Student: The target is a WIYLD domain-containing protein from Mesangiospermae: MIHKITESAMTPNPRVGNAFKAMRALGISEQTVRPVLKKLLKLYDKNWELIEEENYRVLADAIFDNSEDKVGSNCFQ

The starting nanobody, numbered sequentially along its chain, is: QVQLVESGGGSVQAGGSLRLSCAASGSLSGIASLGWFRQAPGKEREGVAALSRLTDRTYYADSVKGRFTVSLDNAKNTVYLQMNSLKPEDTALYYCAALKVFGSRYFRLDSVAYWGQGTQVTVSA

The predicted pose of the binder on its target:
Amino acid sequence: MIHKITESAMTPNPRVGNAFKAMRALGISEQTVRPVLKKLLKLYDKNWELIEEENYRVLADAIFDNSEDKVGSNCFQ
Amino acid sequence: QVQLVESGGGSVQAGGSLRLSCAASGSLSGIASLGWFRQAPGKEREGVAALSRLTDRTYYADSVKGRFTVSLDNAKNTVYLQMNSLKPEDTALYYCAALKVFGSRYFRLDSVAYWGQGTQVTVSA
């Protein structure tokens, strides 16, 4: 028995996986992203293109809005 | 795609109150926040208040905090601005705005996807 069958138990939607990957690059865990992404998809009528725009900027913004207020300096673009 | 229609502007004496309404029509898909901006004569347009459609959290400019309240009636797709303790410096053209952003970028002009036509508020001393 060489094959481990873990992929068939839970196969993520590829777009969900891409969103997790993009947020992980910002240091944001899948556990944090998942509930916000679900709410955002519902709000945007599951329009993934609007969420994916600008490398998931609206998702990142939504995650930071869902946490405590941003601390520190003004915007460093 | 989104039309915003403001109402409720007018003239009031200092210390008075007004309530602005903004009816939103069309698809709000892609609209993260709703808010209010204002432009006083000779000044640049500035953010006043915003409400996140995701969390219902509200944000205010320091100059209006404690006096103004933004709220949303989801059944009517109508956002309100309750303005209490009005001052002459609150005199401005008030604009409803639909924003594609959440968080601290609420008050940047380049974050606004759709504007209303504006409603005048005049506060006399």

Tutor: Every structure and effect here is computed rather than measured, and comes from comparing predicted interfaces.

Student: Is the S52Y and K100Y mutant predicted to bind more poorly than the starting template?

Tutor: Yes, far more poorly. In the template, S52 in CDR2 hydrogen-bonds to target D65, while K100 in CDR3 grazes target Y44 and V58. The mutant has no reliable placement on the target. Either ring might crowd the interface, but their effects cannot be separated.

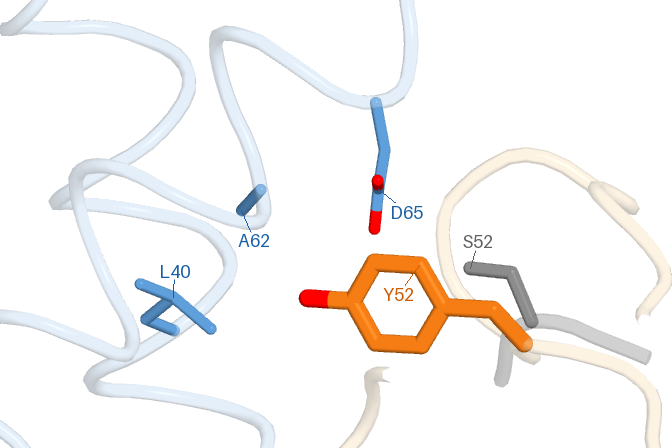
S52Y near target L40, A62 and D65, with the old side chain gray, the new one orange and target residues blue. Each close-up shows one of several predicted models, with close polar atoms joined by dashes; only those that persist from model to model count as bonds in the text.

Student: Sort S29R with F102M: stronger predicted binder, weaker, or no change?

Tutor: Much weaker. S29 in CDR1 rests against target Y44 and hydrogen-bonds to its backbone, and F102 in CDR3 lies on target L40, V58, D61, A62 and D65. With a long cation replacing the serine and a flexible chain replacing the ring, no dependable complex emerges. Either could be responsible.

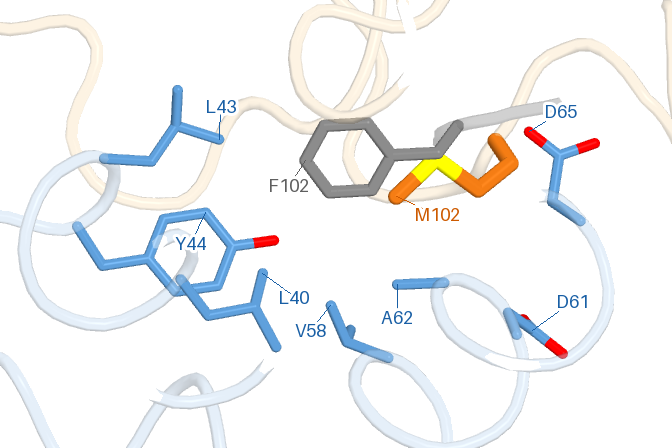
F102M beside target L40, L43, Y44, V58, D61, A62 and D65.

Student: Evaluate Y106S: is predicted binding better, worse, or equivalent?

Tutor: Better, so this becomes the template. Y106 in CDR3 only brushes target D65, and serine makes no lasting contact. Elsewhere, binder S29 gains a hydrogen bond to target D45, while F102 loses its packing against target V58. The tyrosine seems dispensable, though the local contacts do not explain the gain.

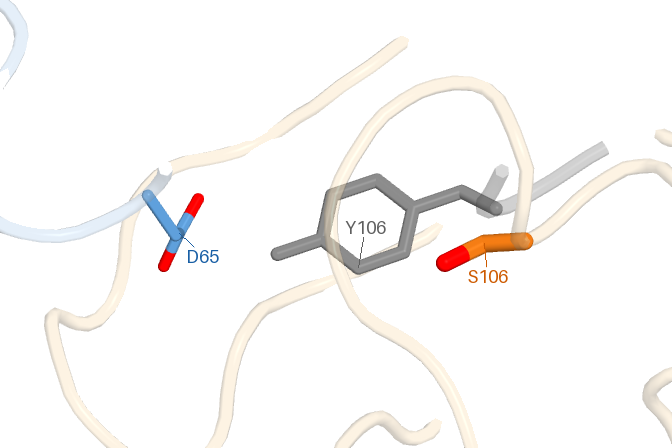
Y106S beside target D65.

Student: Is R53S with F102I expected to be a poorer binder than that template?

Tutor: Yes, by a wide margin. R53 in CDR2 leans on target L43, and F102 covers target D61, A62 and D65. The mutant finds no convincing pose. Serine lacks arginine's reach and isoleucine lacks a flat face, so both changes may give up packing.

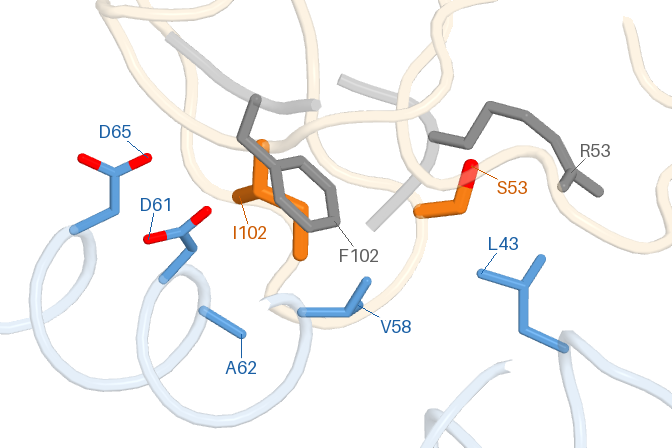
F102I and R53S with target L43, V58, D61, A62 and D65.

Student: Where does A32N with T55V fall: stronger, weaker, or no change?

Tutor: Much weaker, in the prediction. A32 in CDR1 lightly touches target Y44, and T55 in CDR2 sits against target N66. The mutant cannot be placed with confidence. Asparagine adds polar bulk and valine removes a hydroxyl beside a polar residue, but I cannot tell which matters.

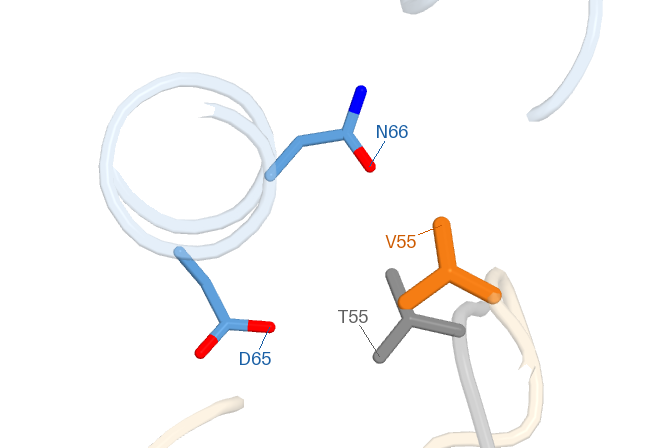
T55V beside target D65 and N66.

Student: How does S52N with L54M rate: better, worse, or equivalent?

Tutor: A better predicted binder, and both changes carry forward. S52 only skims target D65 in this template, whereas N52 hydrogen-bonds to it. L54 lies against target K39, L43 and A62; M54 keeps K39 and A62 and trades L43 for V36. Binder F102 also regains target V58. The amide's reach and methionine's flexibility may both improve the fit, though neither change is tested alone here.

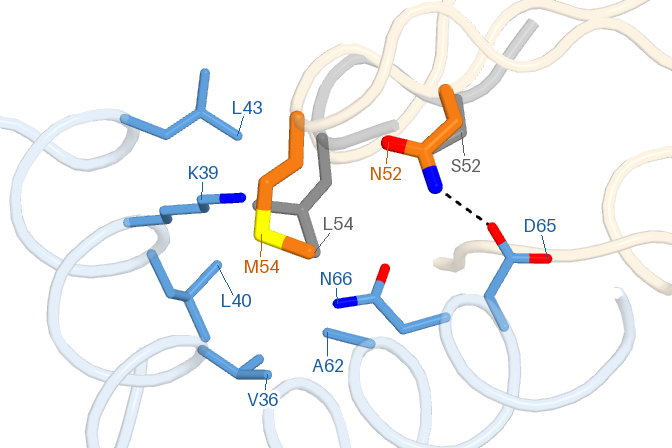
L54M and S52N among target V36, K39, L40, L43, A62, D65 and N66.

Student: Does S29D make a poorer binder than the template?

Tutor: Yes, a far poorer one is predicted. Serine packs against target Y44 and hydrogen-bonds to both its backbone and target D45. Aspartate loses all of this and rests on target L50, while binder M54 picks up target L40. A carboxylate cannot donate hydrogen bonds as a hydroxyl does, and D45 probably repels it.

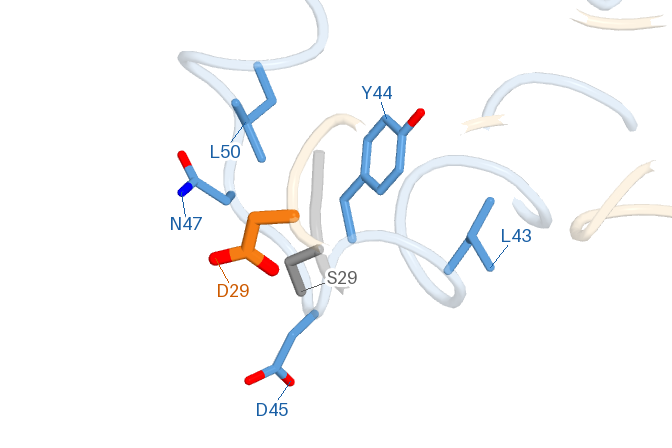
S29D near target L43, Y44, D45, N47 and L50.

Student: Sort N52R for me: stronger, weaker, or no change?

Tutor: Predicted binding is much weaker. N52 hydrogen-bonds to target D65, but with arginine there is no trustworthy pose. Although its charge complements an aspartate, arginine may be too long for a position already within an amide's reach of its partner.

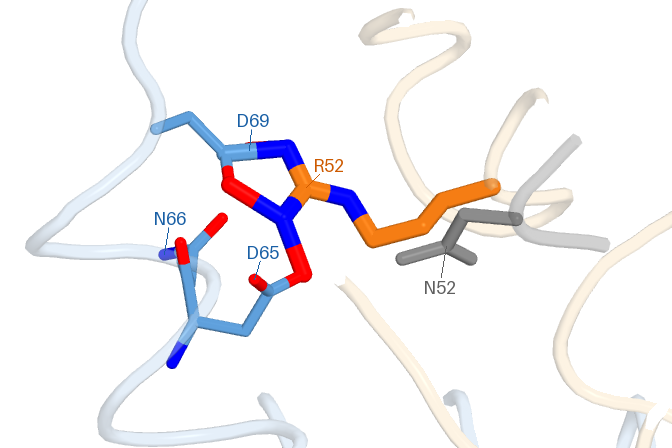
N52R near target D65, N66 and D69.

Student: Evaluate F102Y: better, worse, or equivalent?

Tutor: Far worse, as modelled. Phenylalanine nestles against target L40, V58, D61, A62 and D65, and tyrosine leaves the complex unresolved. The only addition is a hydroxyl, which suggests that this snug, partly greasy site has no room or partner for a polar tip.

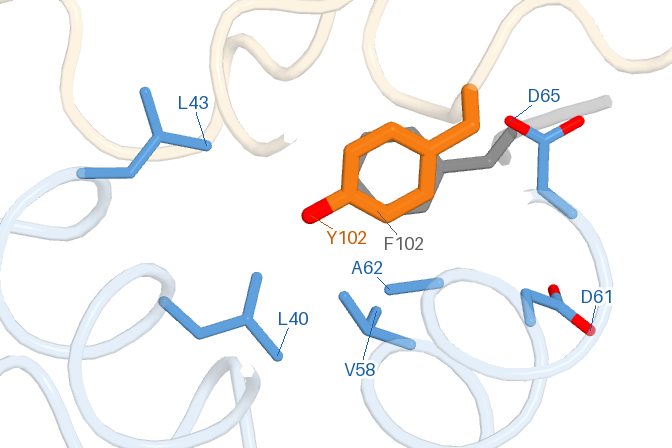
F102Y among target L40, L43, V58, D61, A62 and D65.

Student: Is R53Y a poorer predicted binder?

Tutor: Yes, much poorer. R53 lies against target L43, and the tyrosine mutant has no settled placement. A ring could also pack against leucine, so that contact alone does not explain the loss. Arginine's flexibility or charge may matter.

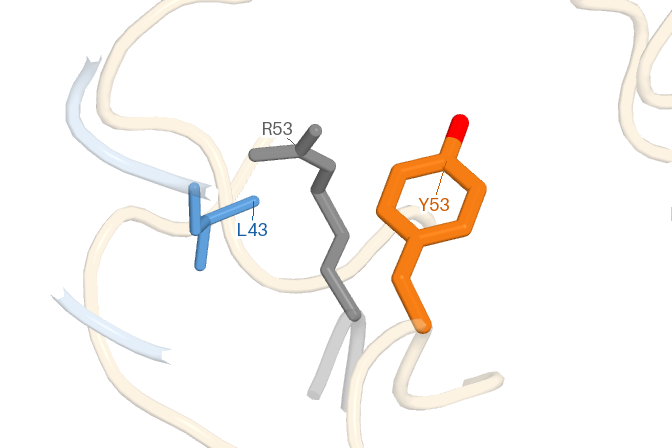
R53Y beside target L43.

Student: Which bin takes S106R: stronger, weaker, or no change?

Tutor: Stronger predicted binding, and it joins the template. Serine has no steady partner, while arginine forms a salt bridge with target D65. Binder F102 shifts its packing from D65 to target L43, M54 adds target L40, and the backbone of binder G103 hydrogen-bonds to target D61. Position 106 seems to offer the room for a long cation that position 52 lacks.

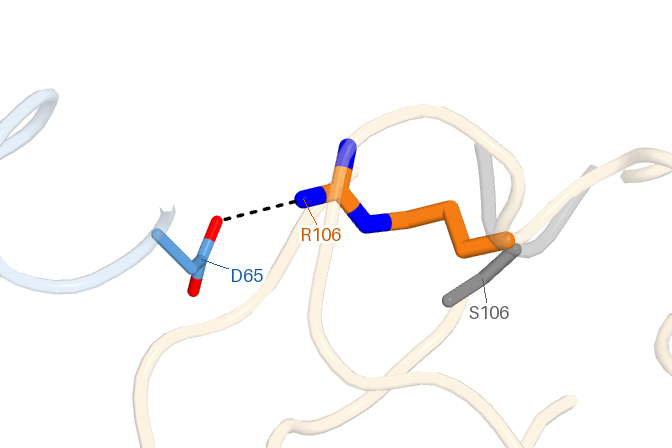
S106R beside target D65.

Student: What about K100R with F102L: better, worse, or equivalent?

Tutor: The prediction is far worse. K100 hydrogen-bonds through its backbone to target R57, whereas R100 merely grazes target Y44 and V58. F102 packs against target L40, L43, V58, D61 and A62, with a backbone hydrogen bond to D61; leucine retains only A62. CDR1 loses contacts with target Y44 and D45, and binder R105 bridges to D61 but sits against the like-charged target R57. The shrunken packing at 102 is a plausible cause, though it is not isolated.

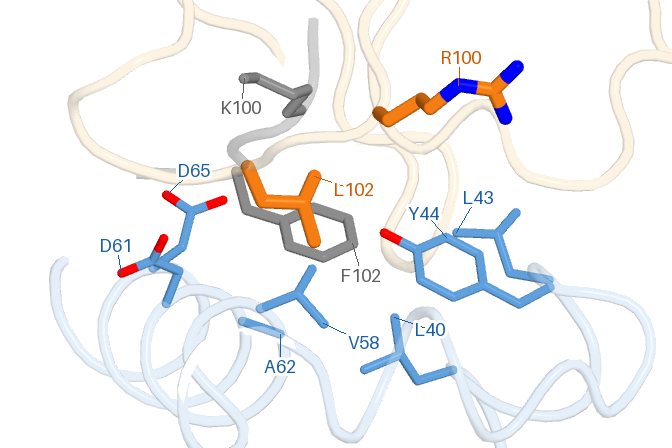
F102L and K100R with target L40, L43, Y44, V58, D61, A62 and D65.

Student: Is T55L expected to bind more poorly than the template?

Tutor: Yes, far more poorly. T55 makes only glancing contact with target N66, yet leucine yields no credible pose. So light a contact explains little, but a small polar residue may suit these surroundings better than a hydrophobic one.

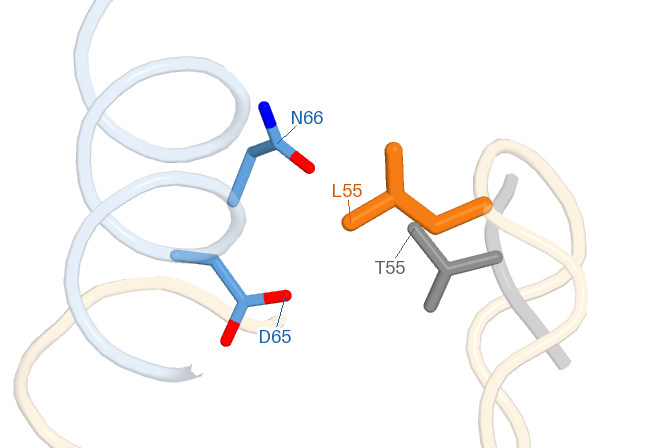
T55L beside target D65 and N66.

Student: Sort I31K: stronger, weaker, or no change?

Tutor: A much weaker binder is predicted. I31 in CDR1 brushes target L43 and Y44, and lysine brushes only Y44. Neighbouring binder G30 loses its backbone hydrogen bond to Y44, and binder R105 comes near the like-charged target R57. Isoleucine may help by holding the loop in shape.

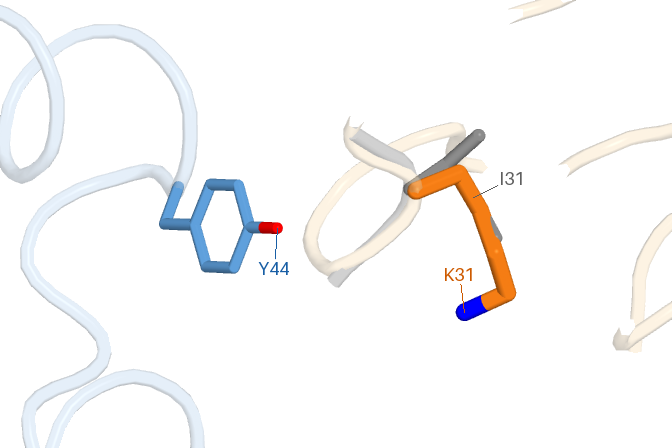
I31K beside target Y44.

Student: Evaluate Y59A with R106S: better, worse, or equivalent?

Tutor: Far worse in predicted binding. Y59 in CDR2 hydrogen-bonds to target D65 and R106 forms a salt bridge with it, and neither replacement keeps a stable contact. Binder R57 also loses its salt bridge to target D69. New contacts, including binder G103 to D65 and R105 to target D61, do not compensate. R106S undoes an earlier gain, so Y59A's own share is uncertain.

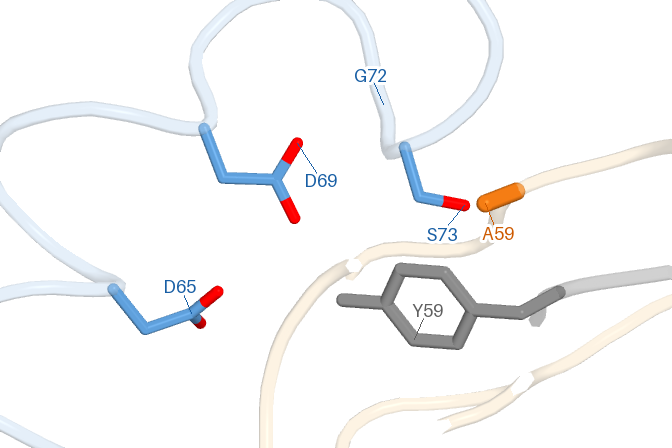
Y59A near target D65, D69, G72 and S73.

Student: Is S27G with F102L a poorer binder?

Tutor: Yes, much poorer in the prediction. S27 in CDR1 skims target D45, and glycine loses that touch. Leucine at 102 again keeps only target A62 from the ring's broad footprint. CDR1 rearranges: S29 and G30 lose their bonds to target Y44, while G30 bonds to the backbone of target L43 and A32 settles on Y44. The repeated loss of packing points toward F102L, but glycine could also loosen the loop.

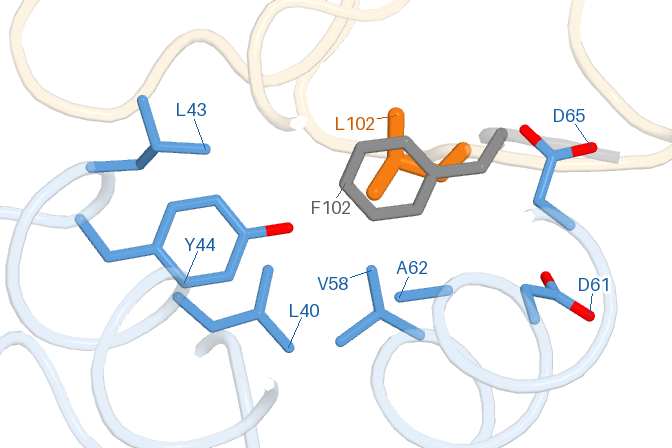
F102L among target L40, L43, Y44, V58, D61, A62 and D65.

Student: Where does A32L belong: stronger, weaker, or no change?

Tutor: Much weaker, as computed. Alanine just reaches target Y44, and with leucine no reliable complex forms. Hydrophobic residues lie nearby, but there may be space for little more than a methyl group.

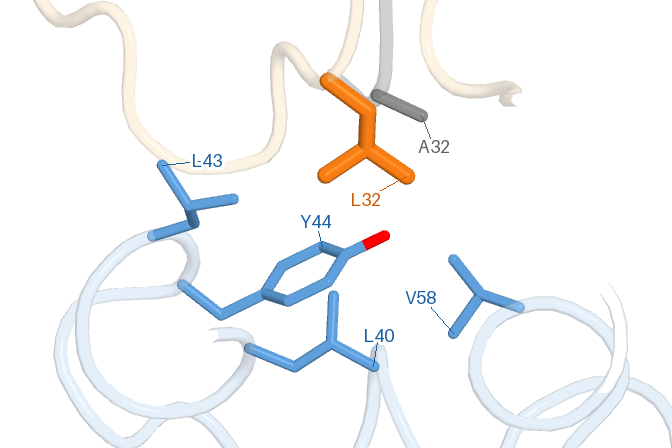
A32L near target L40, L43, Y44 and V58.

Student: How does N52A fare: better, worse, or equivalent?

Tutor: Predicted to be far worse. Alanine stays near target D65 but cannot make asparagine's hydrogen bond. Binder F102 moves back against D65, and both F102 and G103 lose their backbone bonds to target D61. The amide appears to help seat CDR3 as well as CDR2.

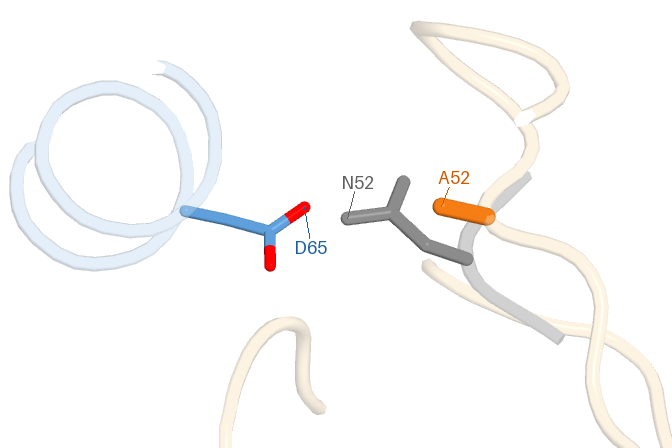
N52A beside target D65.

Student: Is L28N with F102Y predicted to be poorer than the template?

Tutor: Yes, far poorer. L28 in CDR1 lightly contacts target L43, while F102 spans target L40, L43, V58, D61 and A62. The mutant has no dependable pose. F102Y alone had that effect on an earlier template, so this says little about L28N.

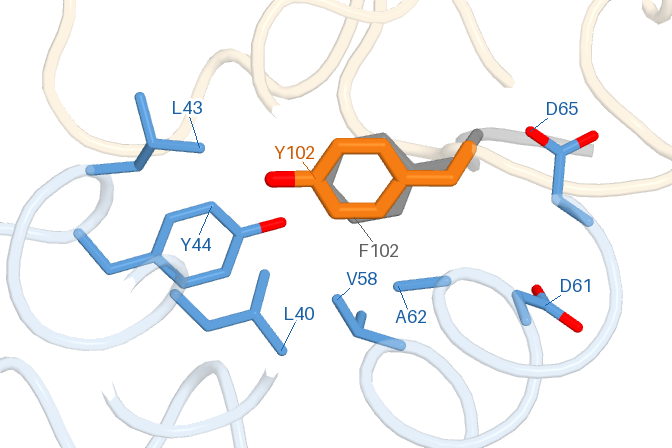
F102Y among target L40, L43, Y44, V58, D61, A62 and D65.

Student: Which design is best overall?

Tutor: The one carrying S52N, L54M and Y106R. It has a confidently modelled interface and is predicted to bind far better than the start: QVQLVESGGGSVQAGGSLRLSCAASGSLSGIASLGWFRQAPGKEREGVAALNRMTDRTYYADSVKGRFTVSLDNAKNTVYLQMNSLKPEDTALYYCAALKVFGSRRFRLDSVAYWGQGTQVTVSA

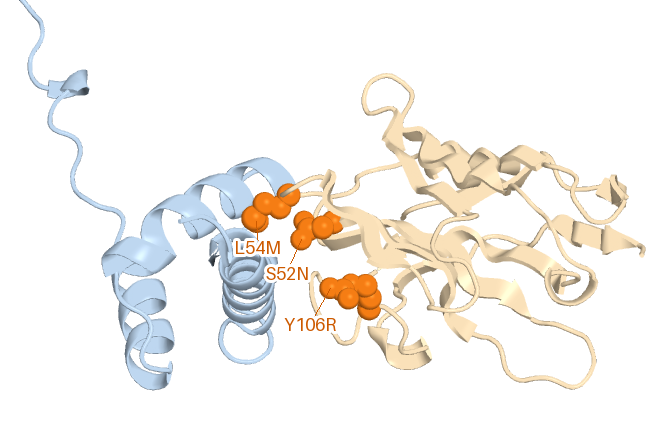
The whole final complex, with the target pale blue, the binder pale orange and side chains that differ from the start as orange spheres.

Student: What does this target want from a binder?

Tutor: The predictions favor hydrophobic packing on its helices, bordered by well-placed polar groups. Binder F102 supplies an unsubstituted ring against target L40, L43, V58 and A62, and every mutant replacing it fares much worse. Flexible M54 extends the packing to target V36 and K39, with R53 lying against L43.

Target D65 is the polar hub, favoring a compact hydrogen-bond donor at binder 52 and a long cation at 106, alongside the hydroxyl of Y59. Binder R57 pairs with target D69, and the CDR3 backbone bonds to target D61 and R57. At target Y44 and D45, the predictions favor serine's small hydroxyl at binder 29, with I31 possibly supporting the loop.

They disfavor an acid at binder 29, lysine at 31, extra bulk at 32, a very long or nonpolar residue at 52, tyrosine at 53, leucine at 55, and even an added hydroxyl on the ring at 102.